# Side-chain swaps in a minibinder against a relaxase

The target is a relaxase/mobilization nuclease domain-containing protein from Gammaproteobacteria.

Target sequence: MIVKFHARGKGGGSGPVDYLLGRERNREGATVLQGNPEEVRELIDATPFAKKYTSGVLSFTEKELPPGGREKVMASFERVLMPGLEKNQYSILWVEHQDKGRLELNFVIPNMELQTGKRLQPYYDRAD

Starting minibinder sequence: QDEYIMEFEDKIKGDIATIRTKGKKEAKYLSDKKLVIEFTDYIEVLNISRKKKGKKPITLNLNN

Nothing here was measured at the bench: every structure and every effect is a computed prediction.

## Trial 1: F8Y

Q: What does F8Y, which adds a hydroxyl to a ring in the binder's first strand, do?

A: The predicted effect is positive. Like the phenylalanine, the tyrosine makes a backbone hydrogen bond with target V3 and rests against V3 and F5. Elsewhere, binder Y29 gains target F5 and binder E38 gains target M1, while binder I5 and L30 lose target Y123 and binder E7 loses target I2. The hydroxyl has no evident partner, so the cause is unclear. F8Y joins the parent sequence.

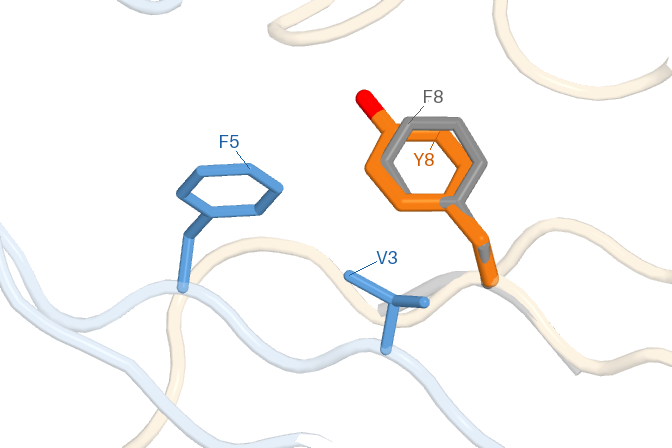
F8Y beside target V3 and F5, with the old side chain in gray, the new one in orange and target residues in blue. In every panel, a dashed line is a polar contact in that particular model; only those that persist from model to model count as bonds in the text.

## Trial 2: Y42V

Q: How does the design respond to Y42V in the binder's first helix?

A: The modelled interface deteriorates sharply. Binder Y42 lies against target M1 and F60 and hydrogen-bonds to E62. With valine, the binder cannot be placed reliably, so there are no new contacts to compare. Valine may simply be too small for this space. The parent sequence is unchanged.

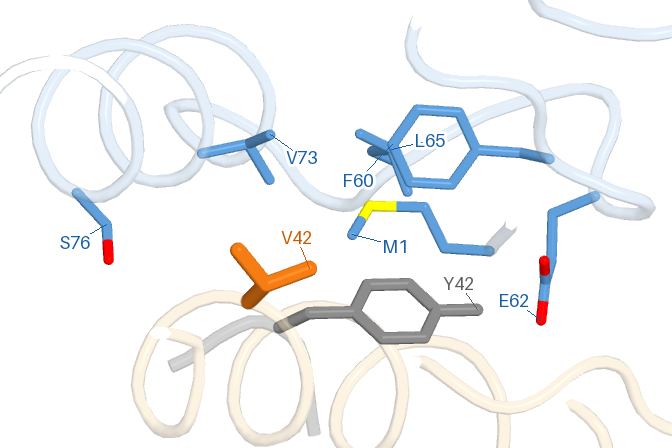
Y42V with target M1, F60, E62, L65, V73 and S76.

## Trial 3: I37F

Q: What happens when I37F puts an aromatic ring on the same helix?

A: The swap is computed to be strongly unfavorable. Binder I37 makes a hydrophobic contact with V80 in a target helix, whereas the variant has no trustworthy docked position. A rigid, bulkier ring plausibly fits poorly where the helices meet. I37 stays.

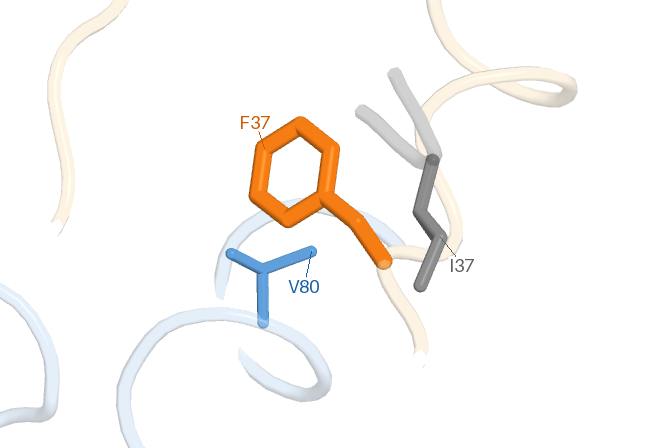
I37F next to target V80.

## Trial 4: S31T

Q: S31T adds a methyl group to a binder loop. What follows?

A: The predicted effect is strongly negative. Binder S31 hydrogen-bonds to target D125 through both backbone and side chain. Threonine still has a hydroxyl, yet no convincing complex emerges. Its branch may crowd the loop or change the backbone's preferred shape, as can happen even with a conservative swap. S31 is retained.

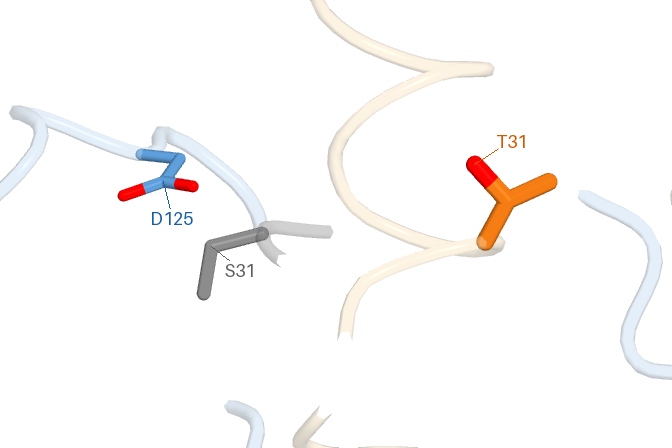
S31T near target D125, with the variant laid onto the parent's pose.

## Trial 5: E7W

Q: What comes of E7W in the binder's first strand?

A: The modelled interface deteriorates badly. Binder E7 sits against target K4, and the tryptophan variant's placement is too uncertain to interpret. Removing a negative charge beside a lysine could contribute, as could the bulk of the new ring. The swap is dropped.

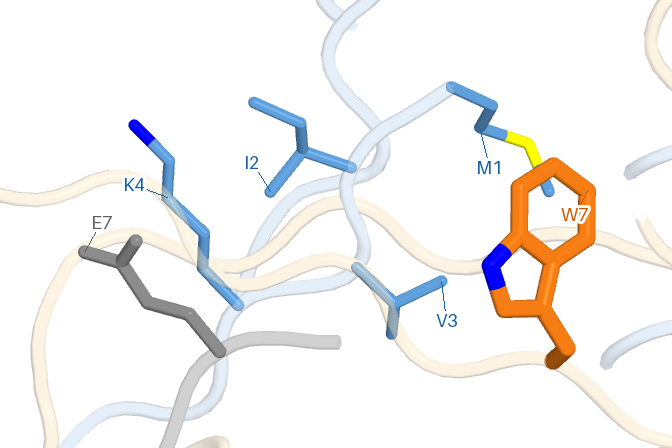
E7W overlaid on the parent's pose, with target M1, I2, V3 and K4.

## Trial 6: D10L

Q: Further along that strand, how does D10L fare?

A: It is computed to be strongly favorable. The backbone hydrogen bond with target M1 persists, and the contact changes appear in the binder's helix. D41 meets target K72, binder E44 forms a salt bridge with that lysine, and binder Y42 reaches target V73, while binder L46 leaves target E62.

Leucine may suit the surroundings of the greasy M1 side chain better than a charged aspartate, although it makes no new contact itself here. D10L is carried forward alongside F8Y.

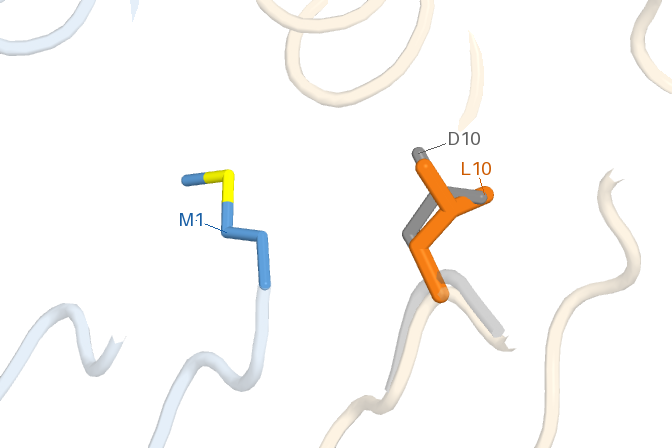
D10L beside target M1.

## Trial 7: K28L

Q: What is the effect of K28L, which removes a charge from a binder loop?

A: The predicted effect is negative. The lysine leans on target Y123, but leucine only grazes Y123 and D125. Binder E3 also loses a backbone hydrogen bond to target H6, and binder Y4 loses target F5 and V57. The lysine's reach or charge may help seat this loop. The parent sequence keeps K28.

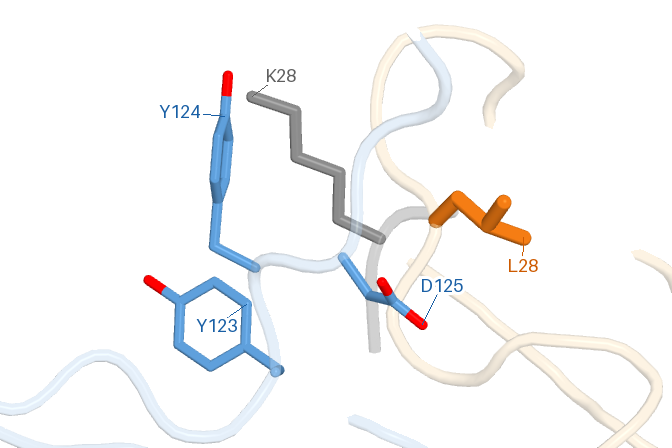
K28L with target Y123, Y124 and D125.

## Trial 8: E44D

Q: E44D shortens an acidic side chain on the binder's helix. What changes?

A: The predicted effect is about neutral. Binder E44 forms a salt bridge with target K72, which aspartate scarcely reaches. That suggests the bridge contributes little, as is common for charge pairs exposed to water. E44 remains.

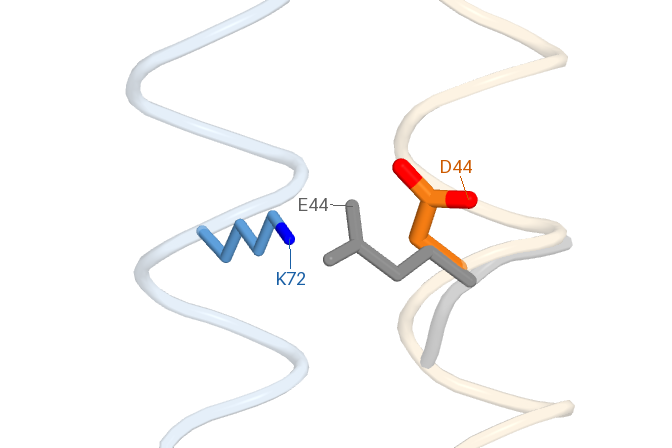
E44D and target K72.

## Trial 9: Y8V

Q: Back on the binder's first strand, what does Y8V do?

A: The modelled interface deteriorates. Valine preserves the backbone hydrogen bond with target V3 but gives up the tyrosine's side-chain contacts with V3 and F5. Binder Y29 loses target F5 too, and binder E3 loses its bond to target H6.

Binder I5 picks up target F5 and Y123, and binder L35 picks up target V3, but these apparently cannot replace the ring. Y8 stays.

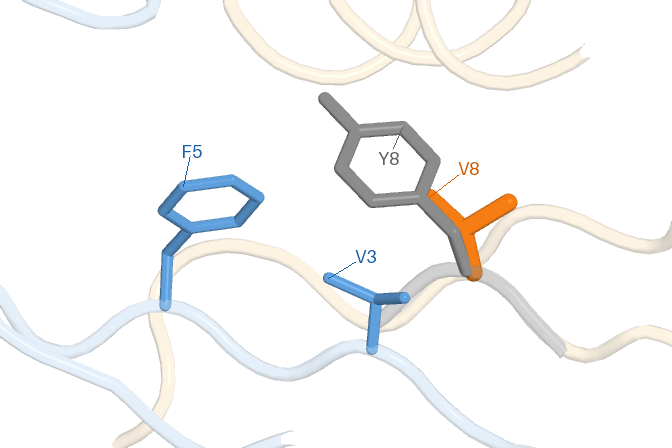
Y8V alongside target V3 and F5.

## Trial 10: I5Y

Q: How does I5Y, earlier in the same strand, turn out?

A: The swap is computed to be unfavorable. Binder I5 pairs its backbone with target F5 and nestles against H6 and A7. Tyrosine merely brushes the target stretch from K4 to A7, and neighboring binder Y4 loses target F5, H6 and V57. The larger residue seems to loosen this end of the strand pairing, and it is not kept.

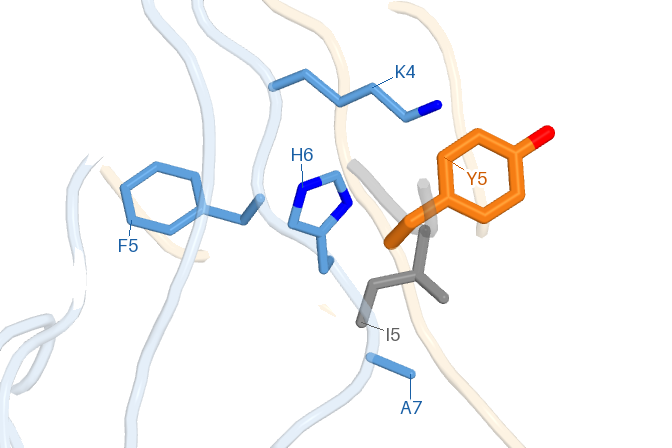
I5Y with target K4, F5, H6 and A7.

## Trial 11: K28D

Q: What if K28D reverses the charge at binder position 28?

A: The effect is predicted to be negative. The lysine's contact with target Y123 disappears, and aspartate finds no lasting partner. Binder M6 gains target F5, but binder E3, Y8 and Y29 lose contacts with target H6, V3 and F5, respectively. Since greasy and acidic replacements both fall short, losing the lysine may be the shared cause. The parent sequence stands.

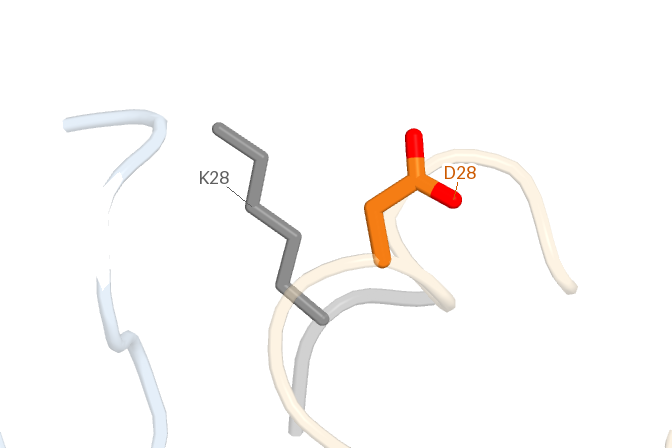
K28D with the old binder laid onto the new pose and no target residue near enough to draw.

## Trial 12: Y42L

Q: What does Y42L make of binder position 42?

A: It is computed to be highly unfavorable. Leucine still touches target M1 and F60, but lacks the tyrosine's contact with V73 and its hydrogen bond to E62. Binder D41 also parts from target K72. Any of these losses could matter, and hydrophobic character alone seems insufficient here. The swap is set aside.

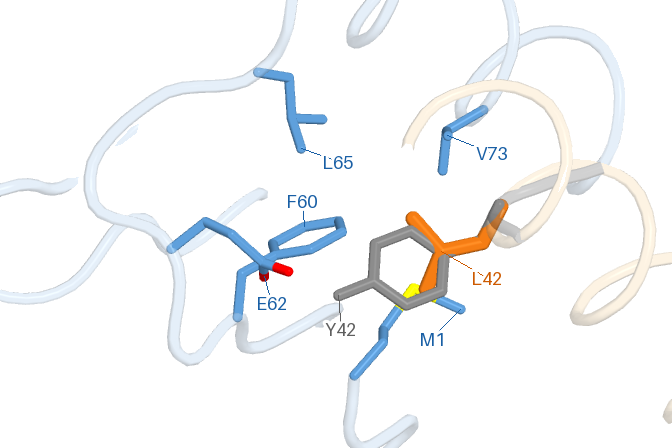
Y42L among target M1, F60, E62, L65 and V73.

## Trial 13: E38L and Y42I

Q: What happens when E38L and Y42I, a turn apart on the binder's helix, arrive together?

A: The modelled interface improves. Binder L38 stays against target S76 and F77, giving up the glutamate's hydrogen bonds to them and its contact with M1. Binder I42 holds target M1 and V73 but loses F60 and E62. Binder L10 gains target M1 and binder I48 gains target P66, while binder L30, K34 and D41 lose interactions with target F5, V80 and K72, respectively.

Leucine may spare the cost of burying a charge, and isoleucine retains the V73 contact that L42 lacked. Neither swap is tested alone, so the credit belongs to the pair. Both enter the parent sequence.

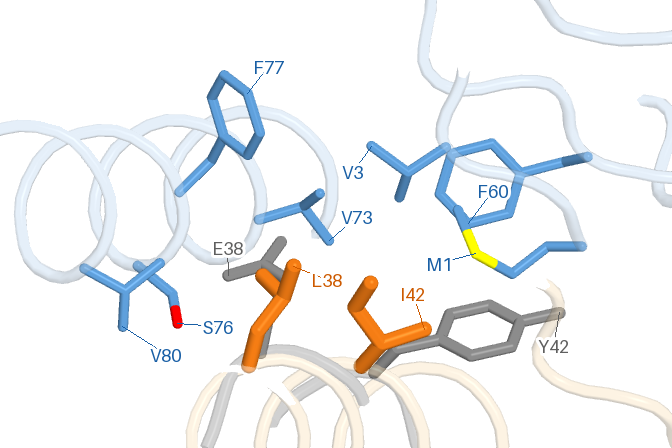
E38L and Y42I with target M1, V3, F60, V73, S76, F77 and V80.

## Trial 14: E3Y

Q: How does E3Y, in the loop at the binder's N-terminus, affect the design?

A: The modelled interface is essentially unchanged. Glutamate and tyrosine both just skim target H6 and A7, so this side chain probably lies too far toward the edge to matter much. E3 is kept.

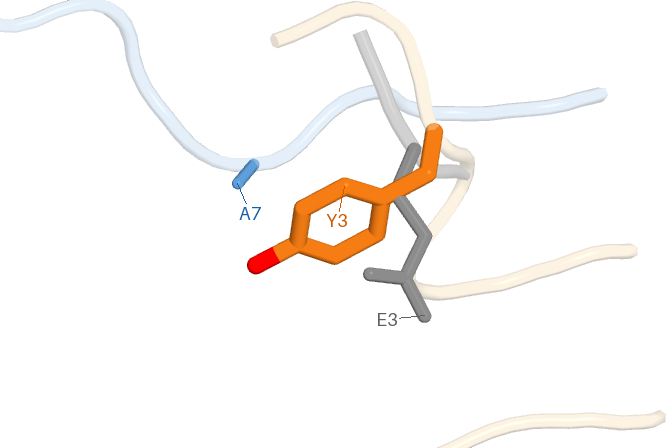
E3Y near target A7.

## Trial 15: Y8I and K28M

Q: What results from pairing Y8I in the binder's strand with K28M in its loop?

A: The combination is computed to be unfavorable. Isoleucine keeps the tyrosine's backbone bond to target V3 and its contacts with V3 and F5, and binder I5 gains target F5. Binder K28, by now only faintly touching target Y123, becomes a methionine with no persistent contact. These small changes do not explain the result, and neither swap can be singled out. Both are dropped.

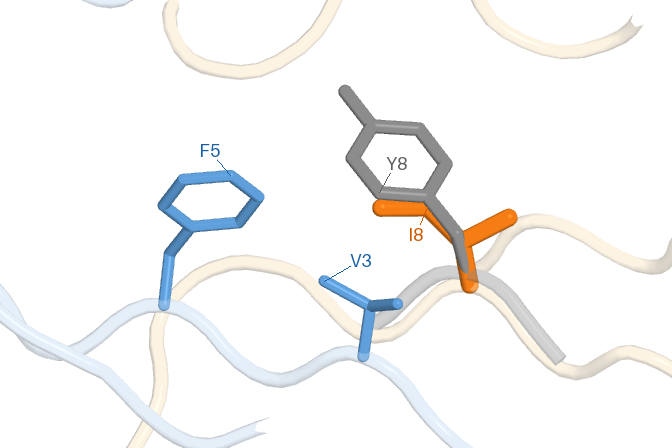
Y8I beside target V3 and F5.

## Trial 16: E9Y

Q: What does E9Y do in the binder's first strand?

A: The predicted effect is roughly neutral. Either side chain lies against target I2, suggesting that this contact needs neither the charge nor the ring. The parent sequence keeps E9.

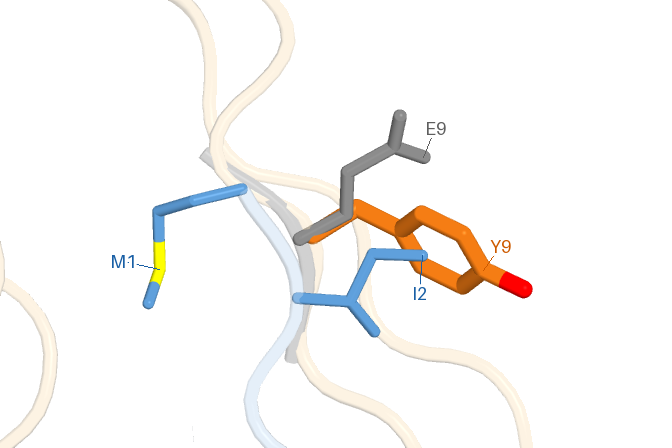
E9Y with target M1 and I2.

## The best design: F8Y, D10L, E38L and Y42I

The design from trial 13 ranks highest. Its modelled interface is confidently predicted and greatly improved over the start.

Final sequence: QDEYIMEYELKIKGDIATIRTKGKKEAKYLSDKKLVILFTDIIEVLNISRKKKGKKPITLNLNN

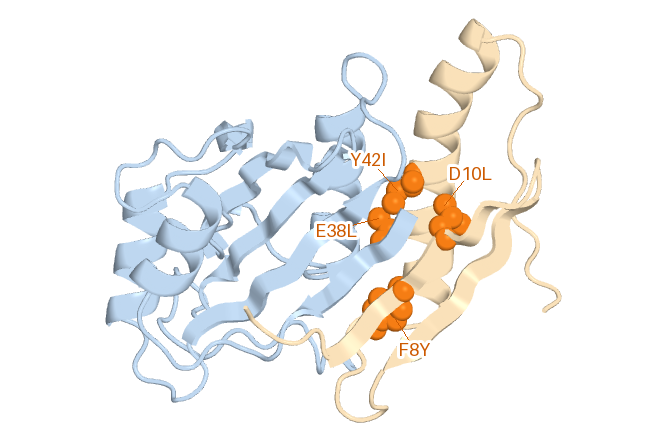
The whole final complex, with the target in pale blue, the binder in pale orange and side chains that differ from the start as orange spheres.

## What this target wants from a binder

The predictions favor a binder strand that pairs with the target's N-terminal strand, with backbone hydrogen bonds from binder positions 5 and 6 to target F5, position 8 to V3 and position 10 to M1. They prefer isoleucine to tyrosine at 5, glutamate to tryptophan at 7 and leucine to aspartate at 10. Position 8 does best with an aromatic ring, especially tyrosine.

They also favor a binder helix with a largely aliphatic face: I37 on target V80, L38 on target S76 and F77, and I42 on target M1 and V73. L38 and I42 are supported only as a pair. Binder F39, V45 and I48 extend this surface, though they were never varied. In the binder's loop, lysine is preferred at 28 and serine at 31, which in the final model hydrogen-bonds to target D128.

The largest predicted penalties come from bulky rings at binder positions 7 and 37, threonine at 31, and valine or leucine at 42 while E38 is present. Tyrosine at 3 or 9 and aspartate at 44 make little computed difference, so those positions appear to leave more freedom.